Client: The target is 2-amino-4-hydroxy-6-hydroxymethyldihydropteridine diphosphokinase from a Chloroflexota bacterium.

Target sequence: MKVSKAVVAFGSNIEPERFLPAAVRELARRVRLLAVSPVYQTPPVGAPGTPPFLNGALLLETSLSPRDLRQQVLRPIEAALGRVRGEDPNAPRTIDLDLVLYEGWVCAEPDLELPAPDVLRYAHVALPLADLVPHWVHPVTGETMAQIGARFAAVGTAFRQRDDVTSVLQALVEGAEPTDR

Starting minibinder: NYYSQSIFSMAEVVKLIERALKTKNERKLKWWFRFFLKFAGEEGERESLVEALELLKDALENGDFSEEMKRAIRNQIAEAERVLREVDRERQ

In silico complex, binder last:
């Protein structure tokens, strides 16, 4: 059975110190987690009073296809942790888990876009990826994640690293039991 | 000002679409078109939408493409026309 590396971006602005570790524990039961990026606190987007997000990314291994990873792993974890899907992309969230990179895949369907377009659009996605997989080459642009992240450096000055949360997530990744894949 | 900063303008993405058409690179054409359609629609980039439509229609009329590629281009034209109508509606 072939295993592939994938990167999942995460975000939370409802009790993120509770829900991010919960999501990582559930992920570790289903896939092999390899690493987690630094966690960033990012300024809120949208209406005034919206809580700030905590954002980051996870590197994992899986034998699941990109669609199966999303449908059988990511979506169920989001649902179990109380994610309510609506039309407001800036609504508060307990947890977002988004597949953004999958080794060897370029896909451009409305329901599956890999690499995710957000990698080239948003600092809160690009900067964690640059930390996590700096040498990973974007298959469409030919740039490394480090090169892409460098283009967002000015925006990134508004972000604050949350070493307290990063340490908790790192411990969960390092302490996770091996899974069957 | 917002941390939502694209490293490509929509005009630059239209040029990337044009290059993908000239090199007949279906994978890059589809990927850049999805990127373009999402952000040009959200940003109301009417001029870029019109330019992309002109490129796609010209490619379909005058290009030497496989039937699979022609089908993809026709679908892209339909999608871009829908988004352009939405942009025009919002301006009224």
């Amino acid at each position: 059975m072939k295993v592939s590396k994938a990167v999942v971006a995460f975000g939370s602005n409802i009790e993120p110190e509770r829900f991010l570790p919960a999501a990582v524990r559930e992920l570790a039961r289903r896939v092999r987690l390899l690493a987690v990026s630094p966690v960033y606190q990012t300024p809120p987007v949208g209406a005034p009073g919206t809580p700030p997000f905590l954002n980051g990314a996870l590197l994992l291994e899986t034998s699941l296809s990109p669609r199966d990873l999303r449908q059988q792993v990511l979506r169920p974890i989001e649902a179990a942790l109380g994610r309510v899907r609506g039309e407001d992309p800036n609504a508060p969230r307990t947890i977002d888990l988004d597949l953004v990179l999958y080794e060897g895949w370029v896909c451009a369907e409305p329901d599956l876009e890999l690499p995710a377009p957000d990698v080239l659009r948003y600092a809160h996605v690009a900067l964690p990826l640059a930390d996590l997989v700096p040498h990973w080459v974007h298959p469409v642009t030919g740039e490394t994640m480090a090169q892409i992240g460098a283009r967002f450096a000015a925006v990134g000055t508004a972000f604050r690293q949350r070493d307290d949360v990063t340490s908790v997530l790192q411990a969960l990744v390092e302490g996770a039991e091996p899974t069957d894949r | 000002n917002y941390y939502s900063q694209s490293i490509f303008s929509m005009a630059e993405v239209v040029k990337l679409i044009e290059r993908a058409l000239k090199t007949k690179n279906e994978r890059k054409l589809k990927w850049w078109f999805r990127f373009f359609l999402k952000f040009a629609g959200e940003e109301g980039e009417r001029e870029s939408l019109v330019e992309a439509l002109e490129l796609l229609k010209d490619a379909l009329e005058n290009g030497d493409f496989s039937e699979e590629m022609k089908r993809a281009i026709r679908n892209q034209i339909a999608e871009a026309e829908r988004v352009l109508r939405e942009v025009d509606r919002e301006r009224q």

Consultant: Every structure and effect on binding here is a computational judgment from a predicted interface, not a measurement.

Client: What does W31M do to the binder?

Consultant: The modelled interface deteriorates sharply. W31, on the binder's second helix, lies against target A108, P115, P117, L120, H138 and V140 and hydrogen bonds to the P115 backbone. With methionine, no reliable pose emerges. A flexible chain probably cannot replace that broad ring and its hydrogen bond donor.

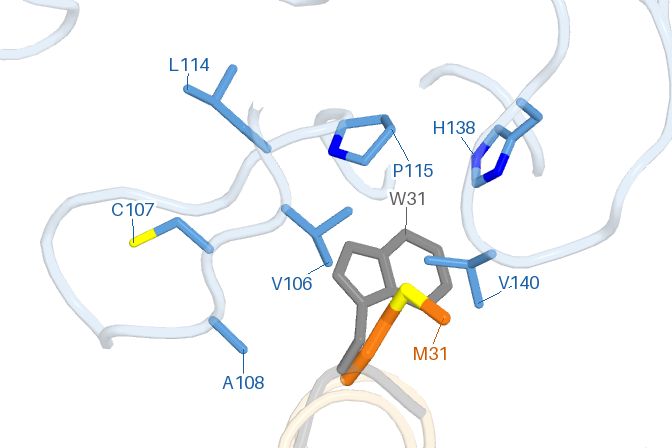
W31M laid onto the earlier pose near target P115, H138 and V140, with the old side chain gray, the new one orange and target residues blue. These views use one predicted model apiece and draw its polar contacts as dashes; the text follows the consensus of the predictions, so the two can differ.

Client: What about Y3P/S4E/Q5V, in the binder's N-terminal loop?

Consultant: Computed binding holds level, and the parent sequence stays. P3 keeps only P43 of the target patch Y3 covered. E4 trades target Y122 for a salt bridge with R121, while V5 still touches V155 but loses a backbone hydrogen bond to R121. Gains and losses may cancel.

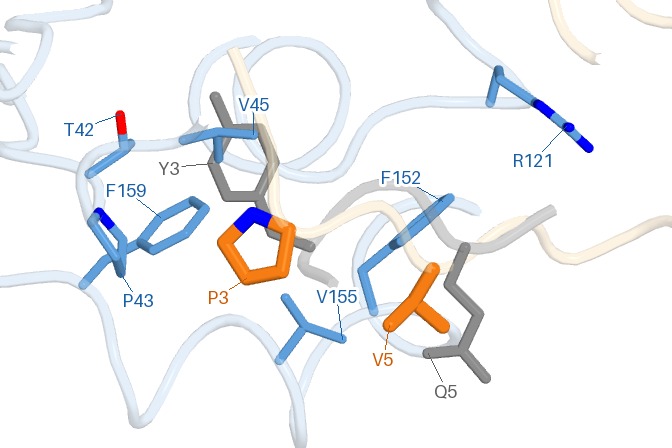
Y3P and Q5V with target P43, R121 and V155.

Client: And R27L, on the second helix?

Consultant: The modelled interface improves greatly, making this the parent sequence. Both side chains meet target V106, but leucine plausibly suits that nonpolar surface better than charged arginine. Binder R34 also settles against target E113, its salt bridge partner.

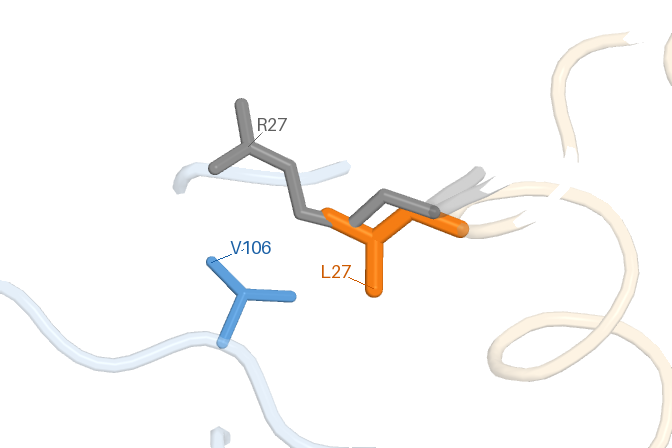
R27L beside target V106.

Client: What follows from L27A?

Consultant: Computed binding goes down, so leucine stays. Alanine has no lasting hold on target V106, and binder R34 loses its packing against target E113. The position seems to need reach as well as nonpolar character.

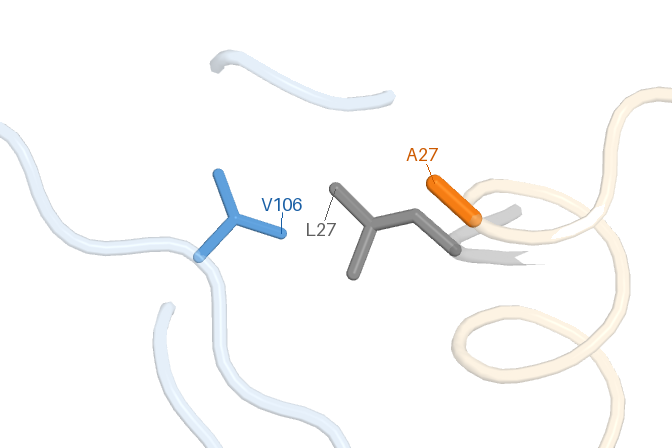
L27A beside target V106.

Client: How does F35M fare, farther along that helix?

Consultant: It brings a large drop in computed binding and is discarded. Methionine meets target P117 and L120 just as phenylalanine does, and binder W31 even gains a hydrogen bond to the target L114 backbone. The contacts don't explain the drop, though a flat ring may fit better.

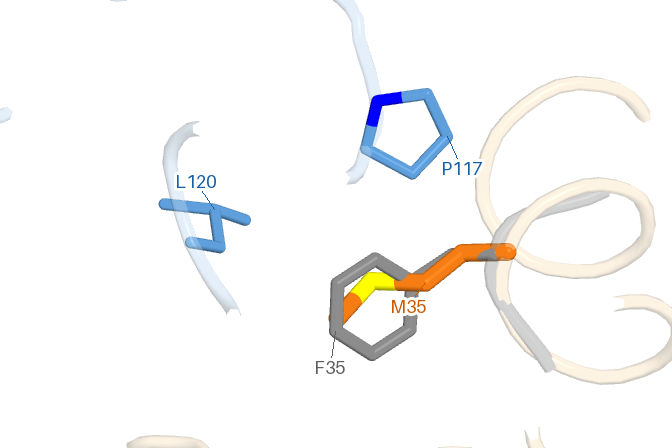
F35M with target P117 and L120.

Client: What happens in the step with N1D/S6A/F35L?

Consultant: The modelled interface deteriorates severely. Position 1 stays out of steady contact, A6 only grazes target R121 where serine rested, and L35 retains target P117 and L120. Binder S4 loses target Y122, and W31 loses P117. Removing the ring at 35 is a suspect, but this step doesn't isolate it.

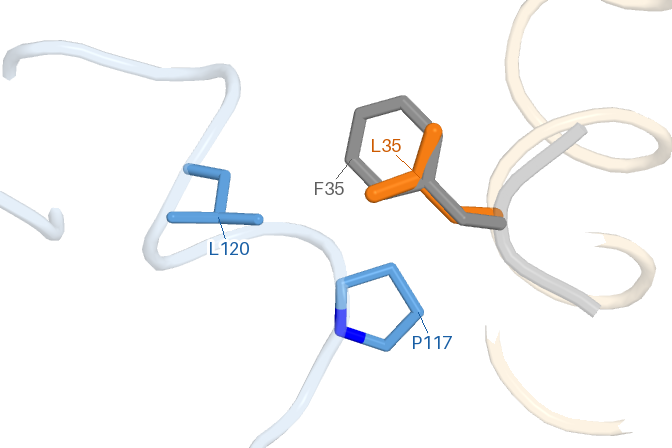
F35L with target P117 and L120.

Client: And S4T/K30R/E43S?

Consultant: Computed binding goes down. T4 keeps target Y122, and R30 merely brushes A108 and E109, as lysine does. The clearest loss, and a possible cause, is the salt bridge from binder loop residue E43 to target R121.

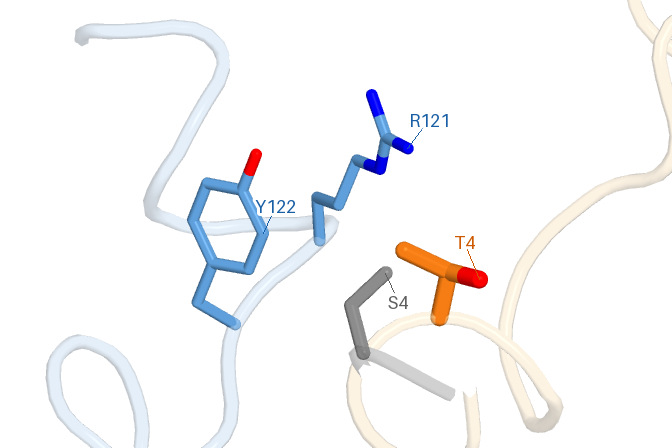
S4T near target R121 and Y122.

Client: What comes of S4R/W32F/E42K?

Consultant: The modelled interface deteriorates, leaving the parent sequence in place. R4 keeps target Y122 and adds a hydrogen bond to R121, while K42 loses glutamate's faint touch on Y122. On the second helix, F32 retains target V140 and T141 but not L120. The smaller ring may span too little, though the other substitutions could contribute.

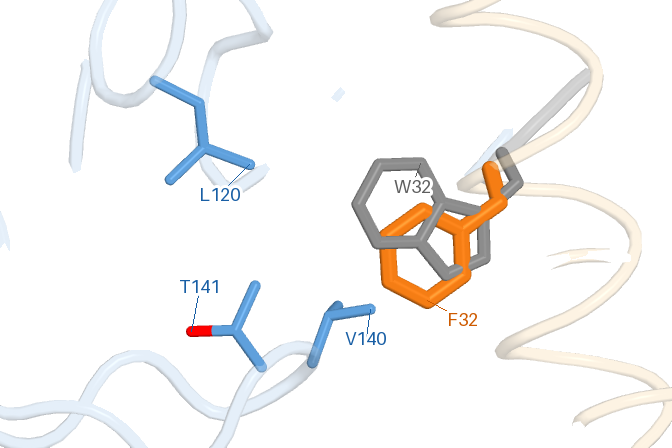
W32F with target L120, V140 and T141.

Client: How about Y2K/I7Q/F35A?

Consultant: Computed binding goes down steeply, and no dependable pose remains. Y2 only skims target P43, P44 and V45, but loop residue I7 rests on R151 and F152, and F35 on P117 and L120. Stripping two hydrophobic contact points together probably costs too much.

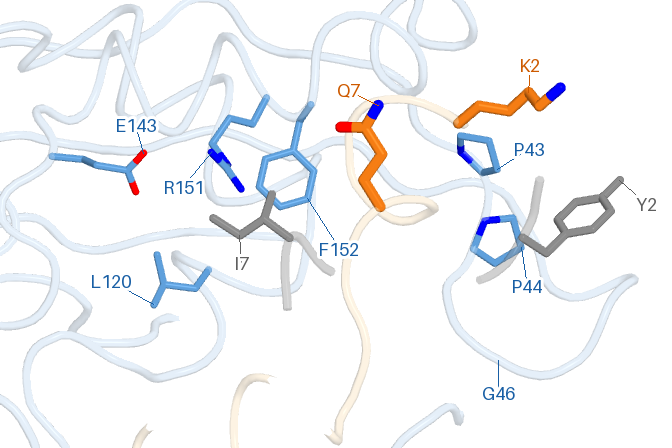
I7Q and Y2K laid onto the earlier pose near target P43, P44, R151 and F152.

Client: What does Y3E do?

Consultant: The modelled interface is essentially unchanged, so it isn't kept. Y3 has no steady contact in the current parent sequence, and glutamate only brushes target V45 and Y122. Little seems to depend on this side chain.

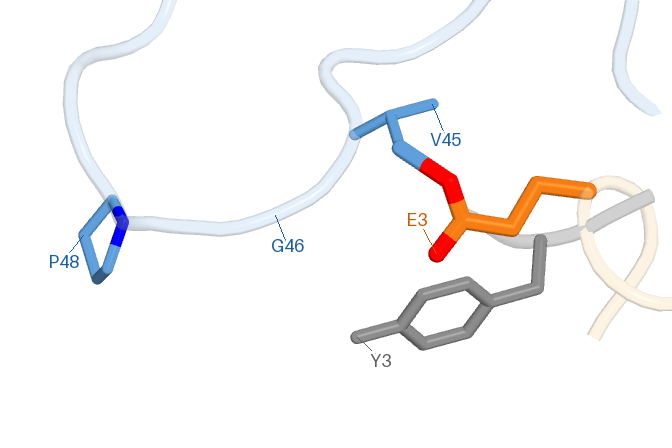
Y3E near target V45, G46 and P48.

Client: And F8Y/L29A/K38H?

Consultant: Computed binding goes up, and all three are carried forward. Loop residue F8 hardly reaches target L120, whereas Y8 lies against L120 and T141 and hydrogen bonds to E143, a role suited to its hydroxyl. On the second helix, H38 exchanges lysine's salt bridge with target D118 for a hydrogen bond to E113 and contact with P117. Position 29 makes no steady target contact either way.

Binder I7 and W31 also gain hydrogen bonds to target R151 and L114, and binder E42 pairs with target R121. No single substitution can claim the gain.

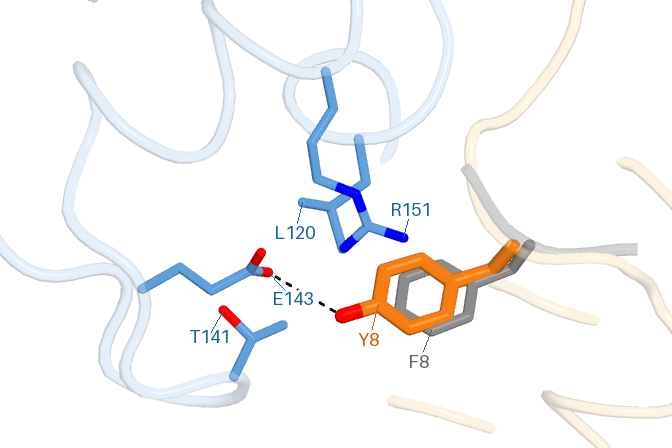
F8Y with target L120, T141, E143 and R151.

Client: Where does I7V/F35Y/F39N lead?

Consultant: To about the same computed binding, so the parent sequence stands. V7 preserves isoleucine's contacts with target L120, R151 and F152. Y35 keeps P117 and L120, adding R121 and a hydrogen bond to the L120 backbone. N39 swaps phenylalanine's packing against target P117, R121 and Y122 for a hydrogen bond to R121. Keeping a branched side chain at 7 and a ring at 35 may be why the combination is tolerated.

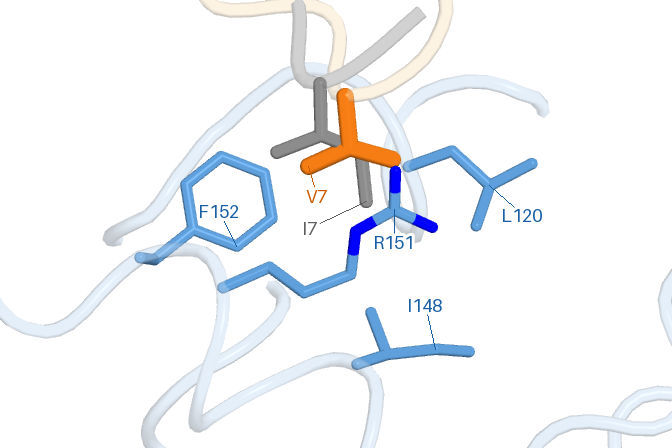
I7V with target L120, I148, R151 and F152.

Client: What about A40R, in the loop after the second helix?

Consultant: The modelled interface improves, and R40 joins the parent sequence. Neither residue holds a target contact, so the effect is presumably indirect. Binder Q5 gains a hydrogen bond to the target A123 backbone, W31 reaches V106 and F35 reaches R121, while binder Y3 and F39 shed contacts.

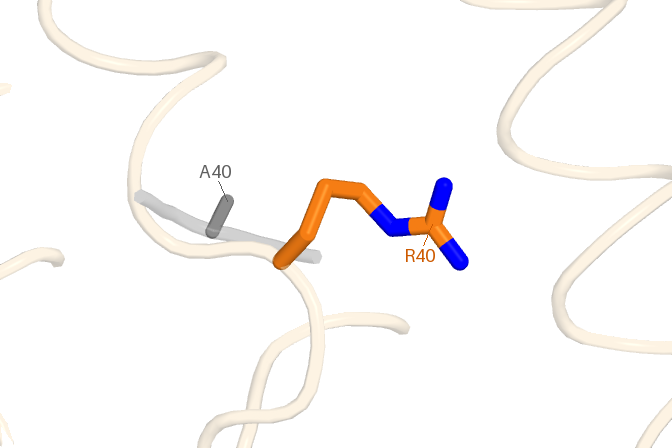
A40R, with no target residue close enough to draw.

Client: And S48A, on the third helix?

Consultant: Computed binding stays about where it is, and serine remains. Neither side chain engages the target, which fits the lack of effect.

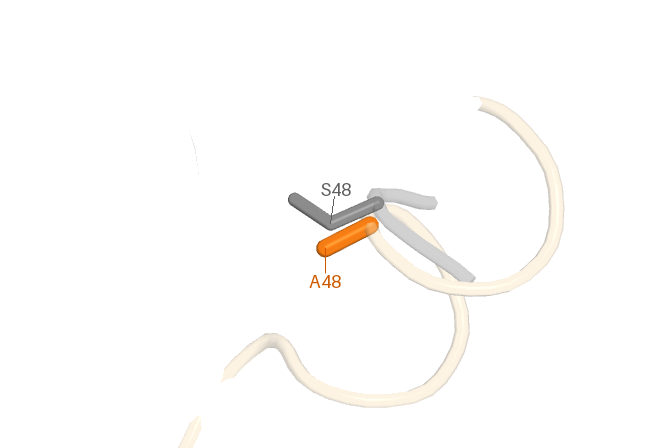
S48A, with no target residue close enough to draw.

Client: What does Y8N/L27M/K28R give?

Consultant: A large deterioration of the modelled interface. N8 loses tyrosine's hold on target L120, T141 and E143. M27 keeps V106 and adds C107, while R28 only skims P139 and V140, where lysine rests against V140. The pose shifts, and binder Q5 and I7 lose hydrogen bonds to the target backbone, suggesting a loosened N-terminal loop.

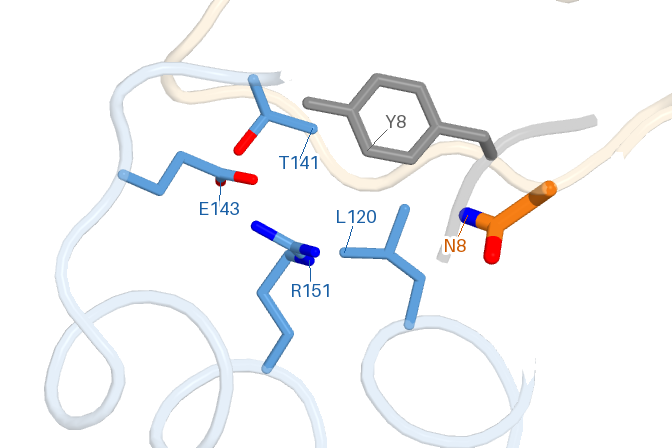
Y8N with target L120, T141, E143 and R151.

Client: How does Q5N/R34F/F35H turn out?

Consultant: Computed binding goes down heavily. The binder moves, and all three positions lose steady contact: 5 with target Y122 and A123, 34 with A108, P110 and E113, and 35 with P117, L120 and R121. Phenylalanine cannot form arginine's salt bridge, and histidine is smaller and more polar than F35, but their shares can't be separated.

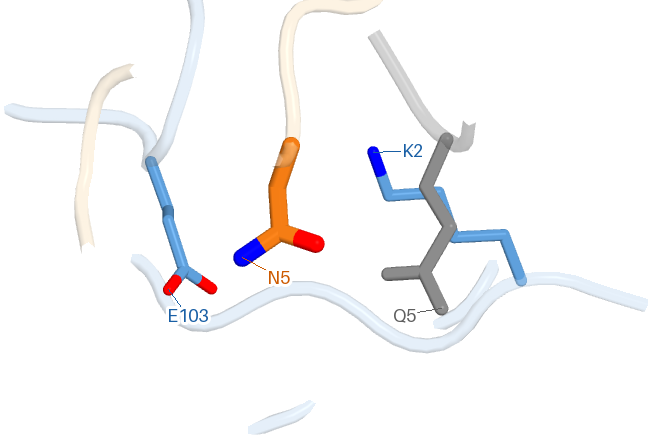
Q5N, with the old binder laid onto the new pose, near target K2 and E103.

Client: And W31L?

Consultant: The modelled interface deteriorates drastically. Leucine retains target V106, A108 and V140 but loses P115, L120, H138 and the hydrogen bonds to the L114 and P115 backbone. Together with W31M, this suggests that hydrophobicity alone is not enough here.

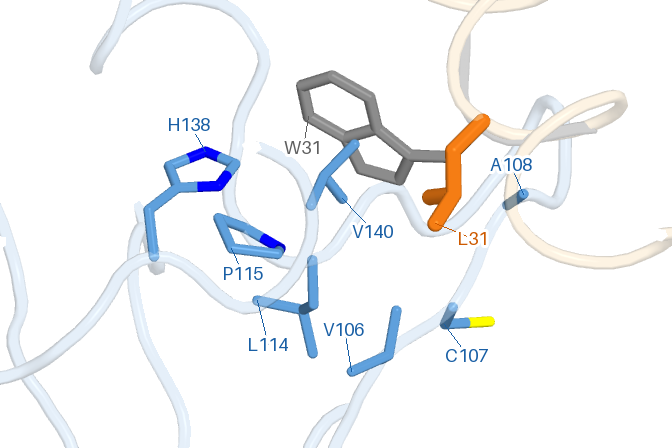
W31L with target V106, A108, L114, P115, H138 and V140.

Client: What about Y8N alone?

Consultant: Computed binding goes down sharply, with no trustworthy pose. Asparagine probably can neither cover target L120 and T141 nor reach E143. This substitution could by itself account for the drop with Y8N/L27M/K28R.

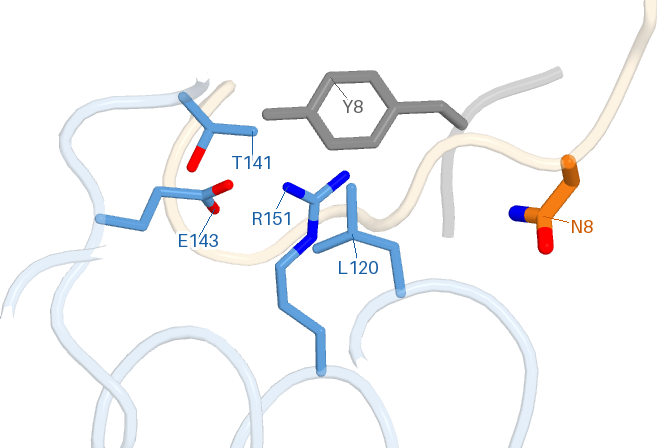
Y8N laid onto the earlier pose near target L120, T141, E143 and R151.

Client: Which design comes out best?

Consultant: The one carrying F8Y/L27 from R27L, along with L29A/K38H/A40R. Its interface is confidently predicted, and its computed binding is far above that of the start.

Final sequence: NYYSQSIYSMAEVVKLIERALKTKNELKAKWWFRFFLHFRGEEGERESLVEALELLKDALENGDFSEEMKRAIRNQIAEAERVLREVDRERQ

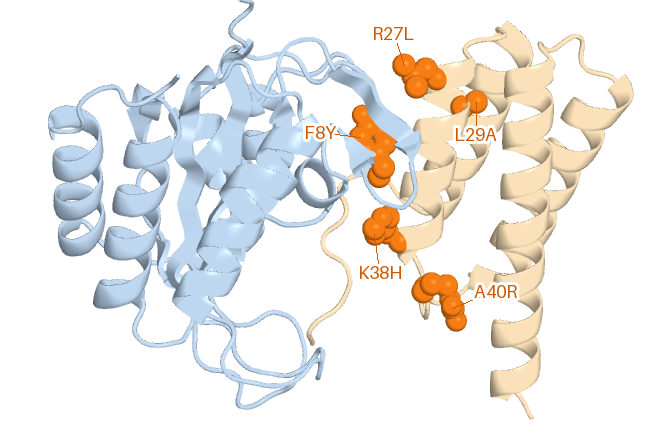
The final complex, with the target pale blue, the binder pale orange and side chains that differ from the start as orange spheres.

Client: What does this target want from a binder?

Consultant: The predictions favor a helix and a loop meeting around target L120. On the binder's helix, they favor leucine at 27 against target V106, tryptophan at 31 for broad coverage and backbone hydrogen bonds, and phenylalanine, or perhaps tyrosine, at 35 over P117 and L120. In the loop, they favor tyrosine at 8, reaching target E143. R40 helps without a direct contact.

Support is weaker, coming from combined substitutions, for a branched hydrophobic residue at 7 against target F152, W32 across L120 and V140, and R34 and H38 facing E113. Binder positions 3 and 48 appear tolerant. The predictions argue against methionine or leucine at 31 and 35, asparagine at 8, and arginine or alanine at 27.